# Exploring nanobody replacements against a Simkania polyketide cyclase

The target is a polyketide cyclase from Simkania.

Target sequence: MSIFKWNSEFVVEVEMPLQRVWEYCLDFNNWAKGDKRIEYFSCDTKLDLGAQVKGKIKGRPTFVTILVTNFREYERLDTLTKAPFFKQETTFIIEEMSSEKTKLKQKVHVSSPFTLFMKGFYEKHVTTHKDLFLKGLNS

Starting nanobody, numbered sequentially along the chain: QVQLVESGGGLVQAGGSLRLSCAASGITFSKYAMAWYRQDPGKQRALVARIYISGLSNYDDSVKGRFTISRDNAKNTVHLQMNSLKPEDTAVYYCNAGQLSSDEEYWGQGTQVTVSS

Predicted complex (target, then binder):
Amino acid sequence: MSIFKWNSEFVVEVEMPLQRVWEYCLDFNNWAKGDKRIEYFSCDTKLDLGAQVKGKIKGRPTFVTILVTNFREYERLDTLTKAPFFKQETTFIIEEMSSEKTKLKQKVHVSSPFTLFMKGFYEKHVTTHKDLFLKGLNS
Amino acid sequence: QVQLVESGGGLVQAGGSLRLSCAASGITFSKYAMAWYRQDPGKQRALVARIYISGLSNYDDSVKGRFTISRDNAKNTVHLQMNSLKPEDTAVYYCNAGQLSSDEEYWGQGTQVTVSS
């Protein structure tokens, strides 16, 4: 079966302590800032392995669910998002460079049975989220 | 040459305490994240605790609240205070130094911890 697969990675270094970067990454609403499709993210439990983060889709009575599939405090957060006709896996790794400098790496893997125009959509989507996320982090 | 030398292991009764020490030489100690790993027979080494350059600490869930990692940059030492020890804590404990900017990693030779019931 032919399945669309798309991968993206970015690596940035920020002049911020490890703990501040980690806390920023754990708040999924920082990923939603300026995202016209998501109203907010919420989680009814402490963010940890197995947590479900709910994203309210603007203008619809529907939610996207993000499952935390790996969690290592101050080091790594993996998530899985499943929806009809697609799966997204996201890995965040943060690494201390010094007491005031942190390296942030994000990997995204998307798979879907619909292939035609998905690449352009996901590339724009991920780039937009990256730019807004980094702008908020550096503010 | 880089050396990490562990000490403080030994035999202790369940409920007791041990303090592991690791003396580092041949590196600029303050630029390394320091960690303790454990190895059970026939298994891969597993992280027990890490202390970052900033002084933040991270622990495996099985030892949270019982173990405390600390570092003394003036003495080039890292310590693991092990309280409320259980027989399940029996393992060889290894000191580890990592520097992400250079992709460097160093290991000690290990110290045996044995907890009797």

Every gain, loss and neutral effect described here, like every structure, is computed rather than measured.

## 1. L56M/N58D

The starting nanobody is the first reference, and against it the CDR2 mutant L56M/N58D has greatly reduced predicted binding. In the reference, L56 rests against target Q19 and Y74, while N58 hydrogen-bonds to the backbone of target E73. The mutant cannot be placed reliably. Aspartate may be repelled by nearby acidic target residues, but the effects of the two replacements cannot be separated.

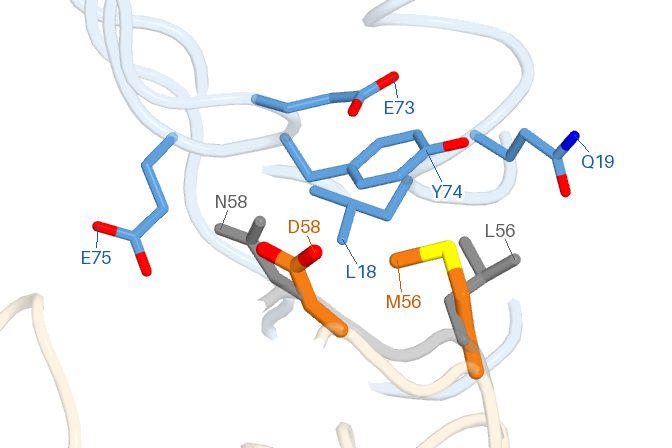
L56M/N58D near target Q19, E73 and Y74, with old side chains in gray, new ones in orange and target residues in blue. Dashes in these pictures mark polar contacts in a single prediction; the text counts only contacts that most of the models share.

## 2. Y52T

Y52T, also in CDR2, sharply reduces predicted binding. The tyrosine lies against target L18, Y74, E75 and E96 and hydrogen-bonds to E75. Threonine keeps a hydroxyl but is probably too short to span this patch, and no dependable binding arrangement emerges.

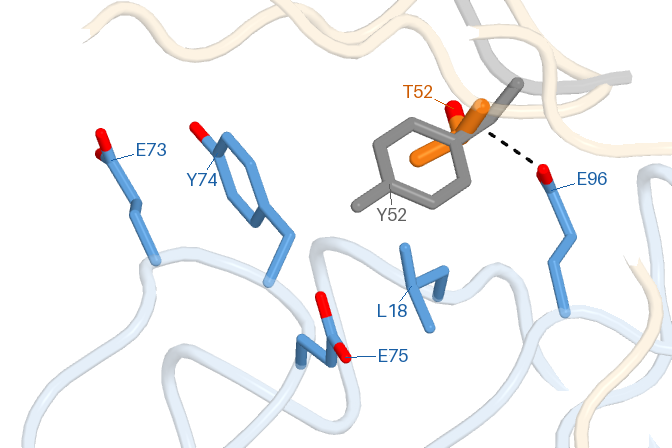
Y52T with target L18, Y74, E75 and E96.

## 3. Y52P/L56I

Predicted binding is much reduced by Y52P/L56I. Proline removes the aromatic ring and the hydroxyl that bonds to target E75, while isoleucine reshapes the side chain facing target Q19 and Y74. The mutant's position is uncertain. Given Y52T, losing the tyrosine could be explanation enough, though L56I may contribute.

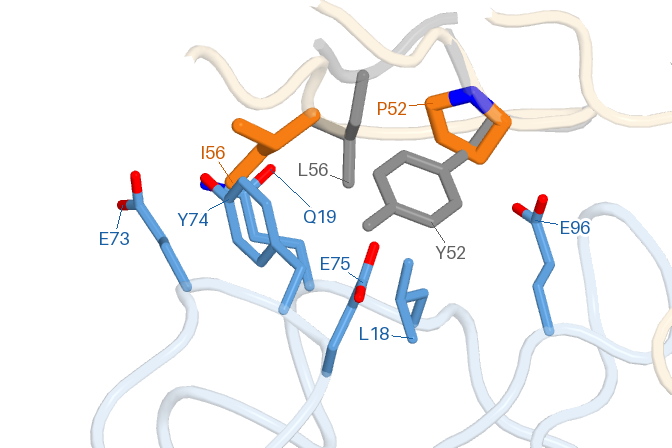
Y52P/L56I laid onto the reference pose, near target Q19, Y74 and E75.

## 4. S54D

The CDR2 replacement S54D causes a large reduction in predicted binding. S54 hydrogen-bonds to target E96 through both backbone and side chain. Aspartate would put a negative charge beside that glutamate in place of a hydrogen-bond donor, which may be why the mutant finds no convincing fit.

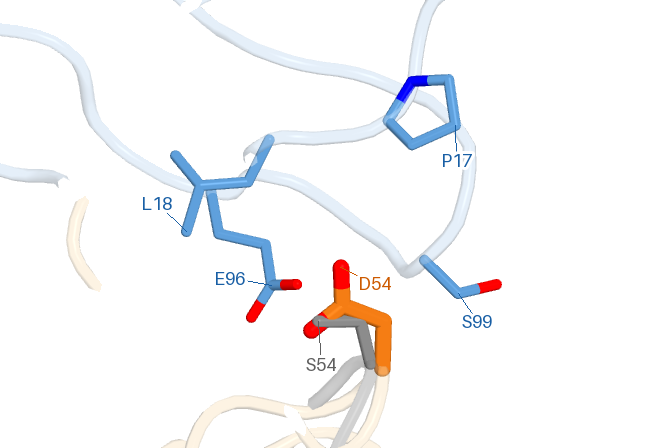
S54D laid onto the reference pose, beside target E96 and S99.

## 5. L56Y

With L56Y, predicted binding is reduced. Leucine offers a nonpolar surface to target Q19 and Y74, whereas tyrosine's contacts cannot be assigned with confidence. The larger ring may be awkward to accommodate here.

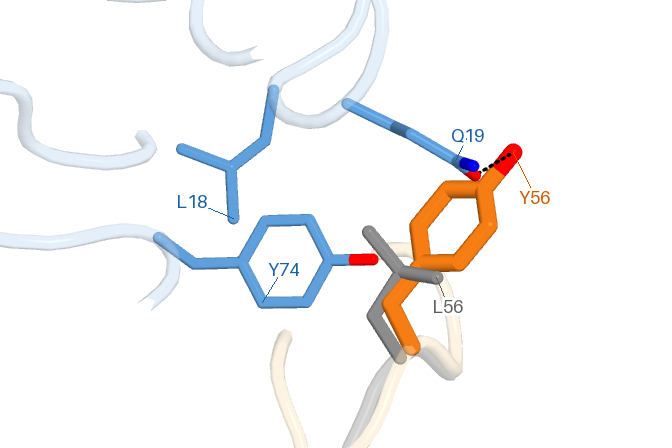
L56Y with target L18, Q19 and Y74.

## 6. L56S

L56S leaves predicted binding strongly reduced. The modelled complex is unreliable, but a small, polar serine plausibly cannot supply the nonpolar contact that leucine makes with target Y74.

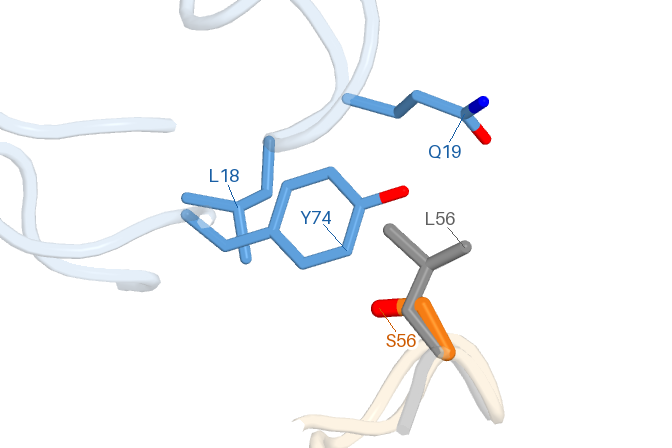
L56S laid onto the reference pose, near target Q19 and Y74.

## 7. R50H

Predicted binding is reduced in the CDR2 mutant R50H. Arginine forms a salt bridge with target E75. Histidine is shorter and mostly uncharged, so it probably cannot maintain that pairing, and the mutant has no well-defined placement.

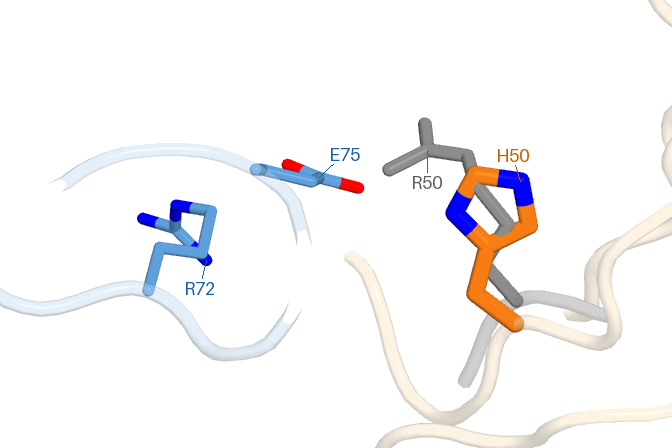
R50H with target R72 and E75.

## 8. I53H

I53H, in CDR2, greatly reduces predicted binding. I53 nestles against target E96, S98 and S99, and its backbone hydrogen-bonds to E96. A flat, polar ring may fit this spot less well than a branched hydrocarbon, although the mutant's structure is too uncertain to confirm it.

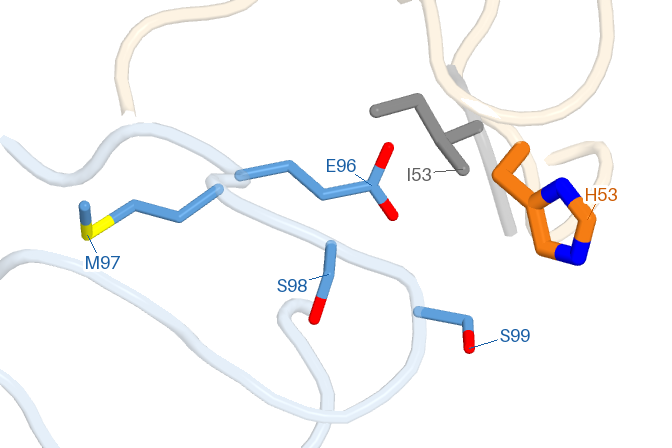
I53H beside target E96, M97, S98 and S99.

## 9. L56P

L56P improves predicted binding, and this mutant becomes the reference. Leucine touches both Q19 and Y74 of the target, while proline keeps only Y74, so these contacts alone do not explain the gain. One possibility is that proline's compact ring preserves nonpolar contact while holding CDR2 in a suitable shape.

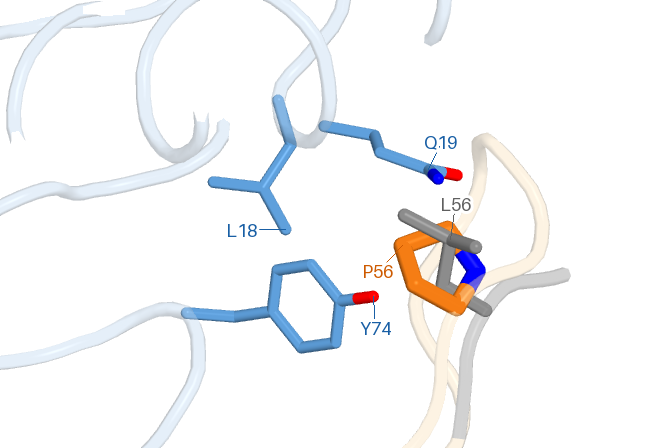
L56P with target L18, Q19 and Y74.

## 10. S54V

Adding S54V to the new reference sharply reduces predicted binding. Valine retains the backbone hydrogen bond to target E96 and the contact serine now makes with target S99, but has no hydroxyl to bond to E96.

Elsewhere, binder R50 loses its salt bridge and Y52 its hydrogen bond to target E75, and binder N58 loses its bond to target E73. New hydrogen bonding between binder S101 and the backbone of target M97 does not compensate. The serine hydroxyl therefore seems to support a wider polar network.

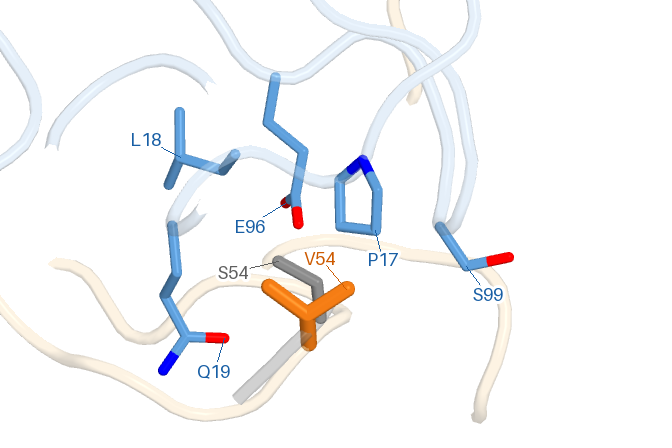
S54V among target L18, E96 and S99.

## 11. S57M

Predicted binding is essentially unchanged by S57M in CDR2, so the reference keeps serine. Either side chain only grazes target Y74, which suggests that methionine's extra length has little to engage.

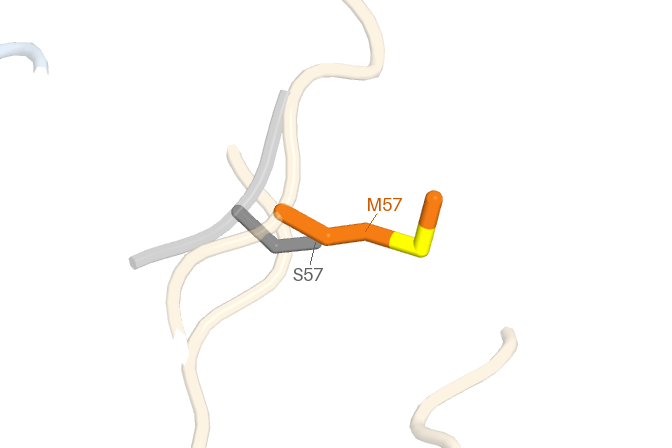
S57M, with no target residue close enough to be drawn.

## 12. I53R/P56F

The mutant I53R/P56F shows much reduced predicted binding. R53 keeps the backbone bond to target E96 but lies against M97 instead of E96, S98 and S99. F56 reaches target Q19 as well as Y74.

The whole nanobody shifts: its Y52 leaves target E96, its L100 meets target E75, and its N58 moves from the backbone to the side chain of target E73 while touching Y74. The bulkier residues may displace the loop from a better fit, but neither can be blamed individually.

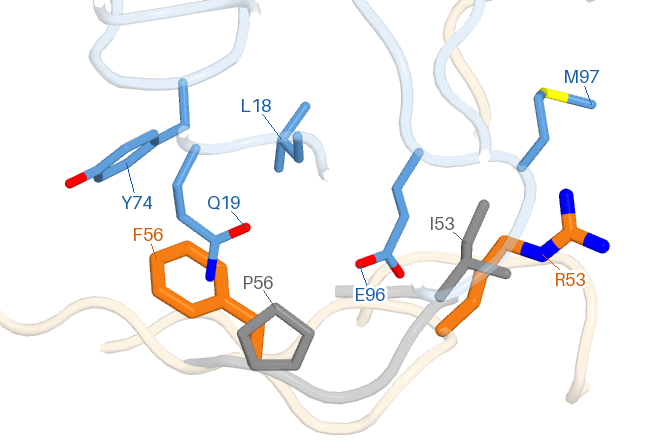
I53R/P56F with the old binder laid onto the new pose, near target Q19, Y74, E96 and M97.

## 13. Y52I/S54P

Y52I/S54P heavily reduces predicted binding. The pair removes the hydroxyls that bond to target E75 and E96, and proline also lacks a backbone NH to donate. No trustworthy complex results, and either replacement could be responsible.

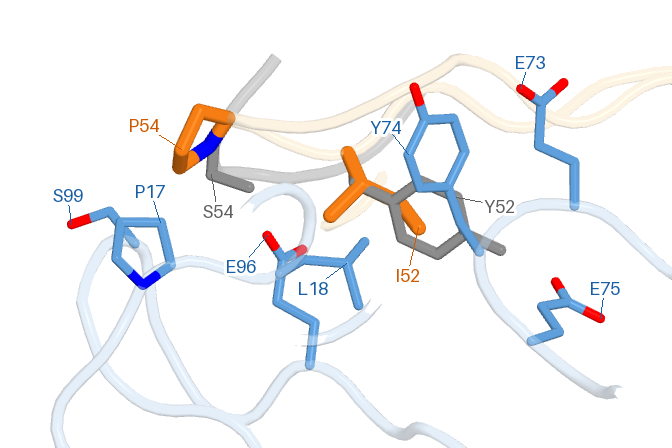
Y52I/S54P laid onto the reference pose, near target Y74, E75, E96 and S99.

## 14. L100Y

In CDR3, L100Y gives improved predicted binding and joins L56P in the reference. Both leucine and tyrosine lie against target E95, on a strand. With the partner unchanged, the cause is uncertain, but the broad ring may cover the glutamate's hydrocarbon stem more fully.

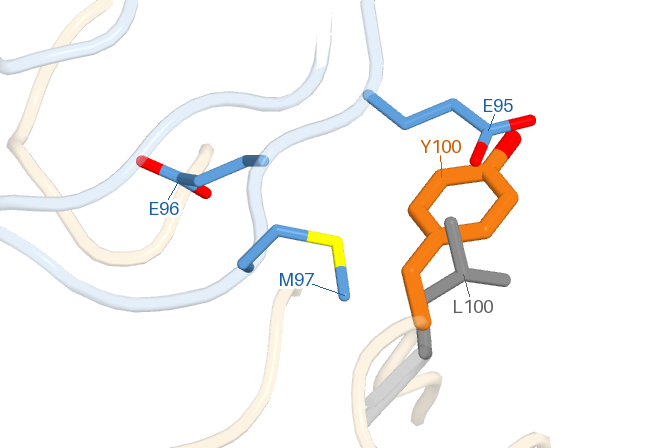
L100Y with target E95, E96 and M97.

## 15. A33K

The CDR1 replacement A33K leaves predicted binding about the same and is not retained. Alanine only brushes target E96. Lysine could in principle pair with that glutamate, yet it makes no consistent target contact: a nearby opposite charge does not guarantee a salt bridge.

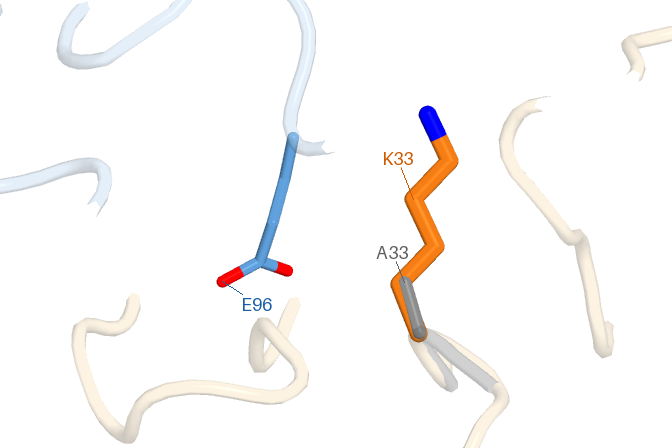
A33K near target E96.

## 16. Y52D

Predicted binding is greatly reduced with Y52D. Aspartate lacks the ring that covers target L18 and Y74 and would bring negative charge close to target E75 and E96. As with every other mutant at this position, the placement is unreliable, suggesting that loss of tyrosine matters whatever the new charge.

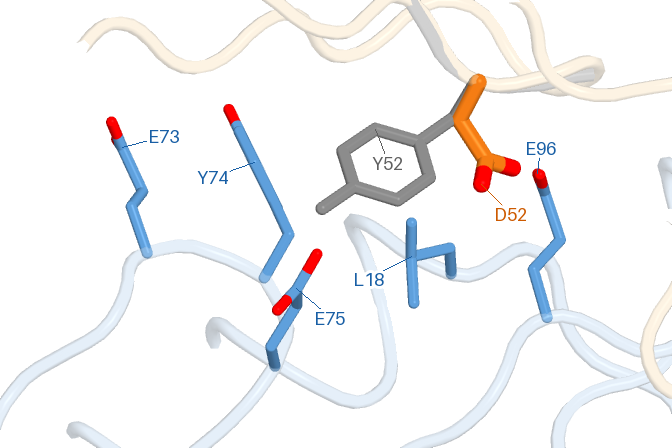
Y52D laid onto the reference pose, near target L18, Y74, E75 and E96.

## 17. A33I/N58S

A33I/N58S, spanning CDR1 and CDR2, improves predicted binding, and both replacements are kept. Like alanine, I33 scarcely reaches target E96. S58 gives up asparagine's bond to the backbone of target E73 and only skims E73 and Y74. Binder Y52 also stops resting against target E75, though their hydrogen bond remains. These contacts do not account for the gain, and neither replacement can be credited alone.

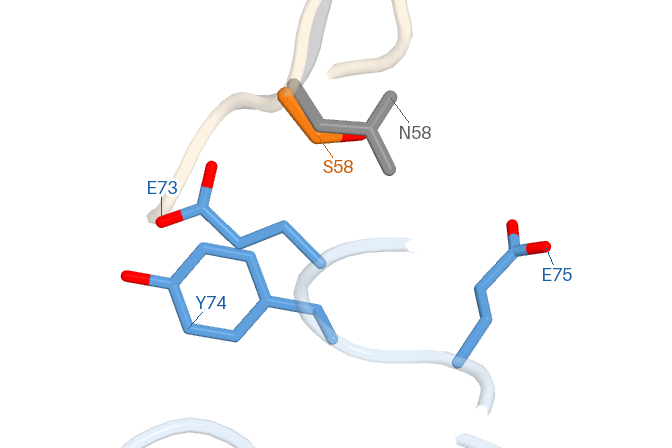
N58S beside target E73, Y74 and E75.

## The final design and what the target favors

The best design overall is A33I/L56P/N58S/L100Y, with greatly improved predicted binding over the start and a confidently modelled interface.

Final sequence: QVQLVESGGGLVQAGGSLRLSCAASGITFSKYIMAWYRQDPGKQRALVARIYISGPSSYDDSVKGRFTISRDNAKNTVHLQMNSLKPEDTAVYYCNAGQYSSDEEYWGQGTQVTVSS

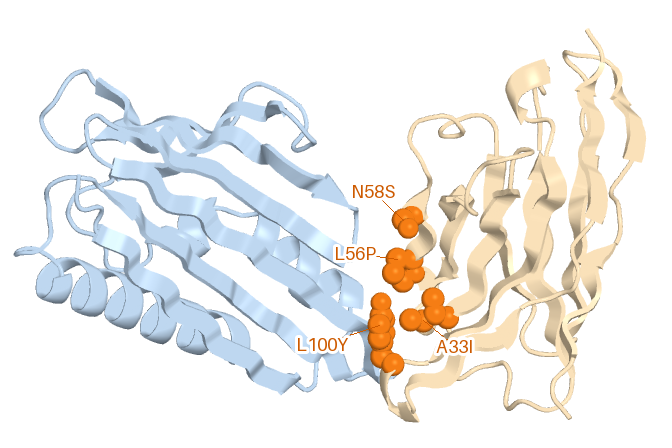
The final complex, with the target in pale blue, the binder in pale orange and side chains that differ from the start as orange spheres.

The predictions favor an interface carried by CDR2 and anchored on target E75 and E96. On the binder, this means a long, positive R50 to pair with E75, and an aromatic Y52 to bond to E75 while covering target L18, Y74 and E96. It also means a branched, nonpolar I53 against target E96, S98 and S99, and a small hydroxyl-bearing S54, with both backbones bonding to E96.

Around this core, the models prefer proline at binder position 56, against target Y74, and tyrosine at 100, which in the final complex meets target E95 and M97. Binder I33 and S58 are favored as a pair, and position 57 tolerates methionine without benefit. Framework D61 sits near target D48, a possible repulsion that remains untested.

The predictions argue against replacing binder Y52, putting histidine at 50 or 53, exchanging S54 for aspartate or valine, and placing serine or tyrosine at 56. They favor preserving the CDR2 network around the two target glutamates over gaining new contacts at its expense.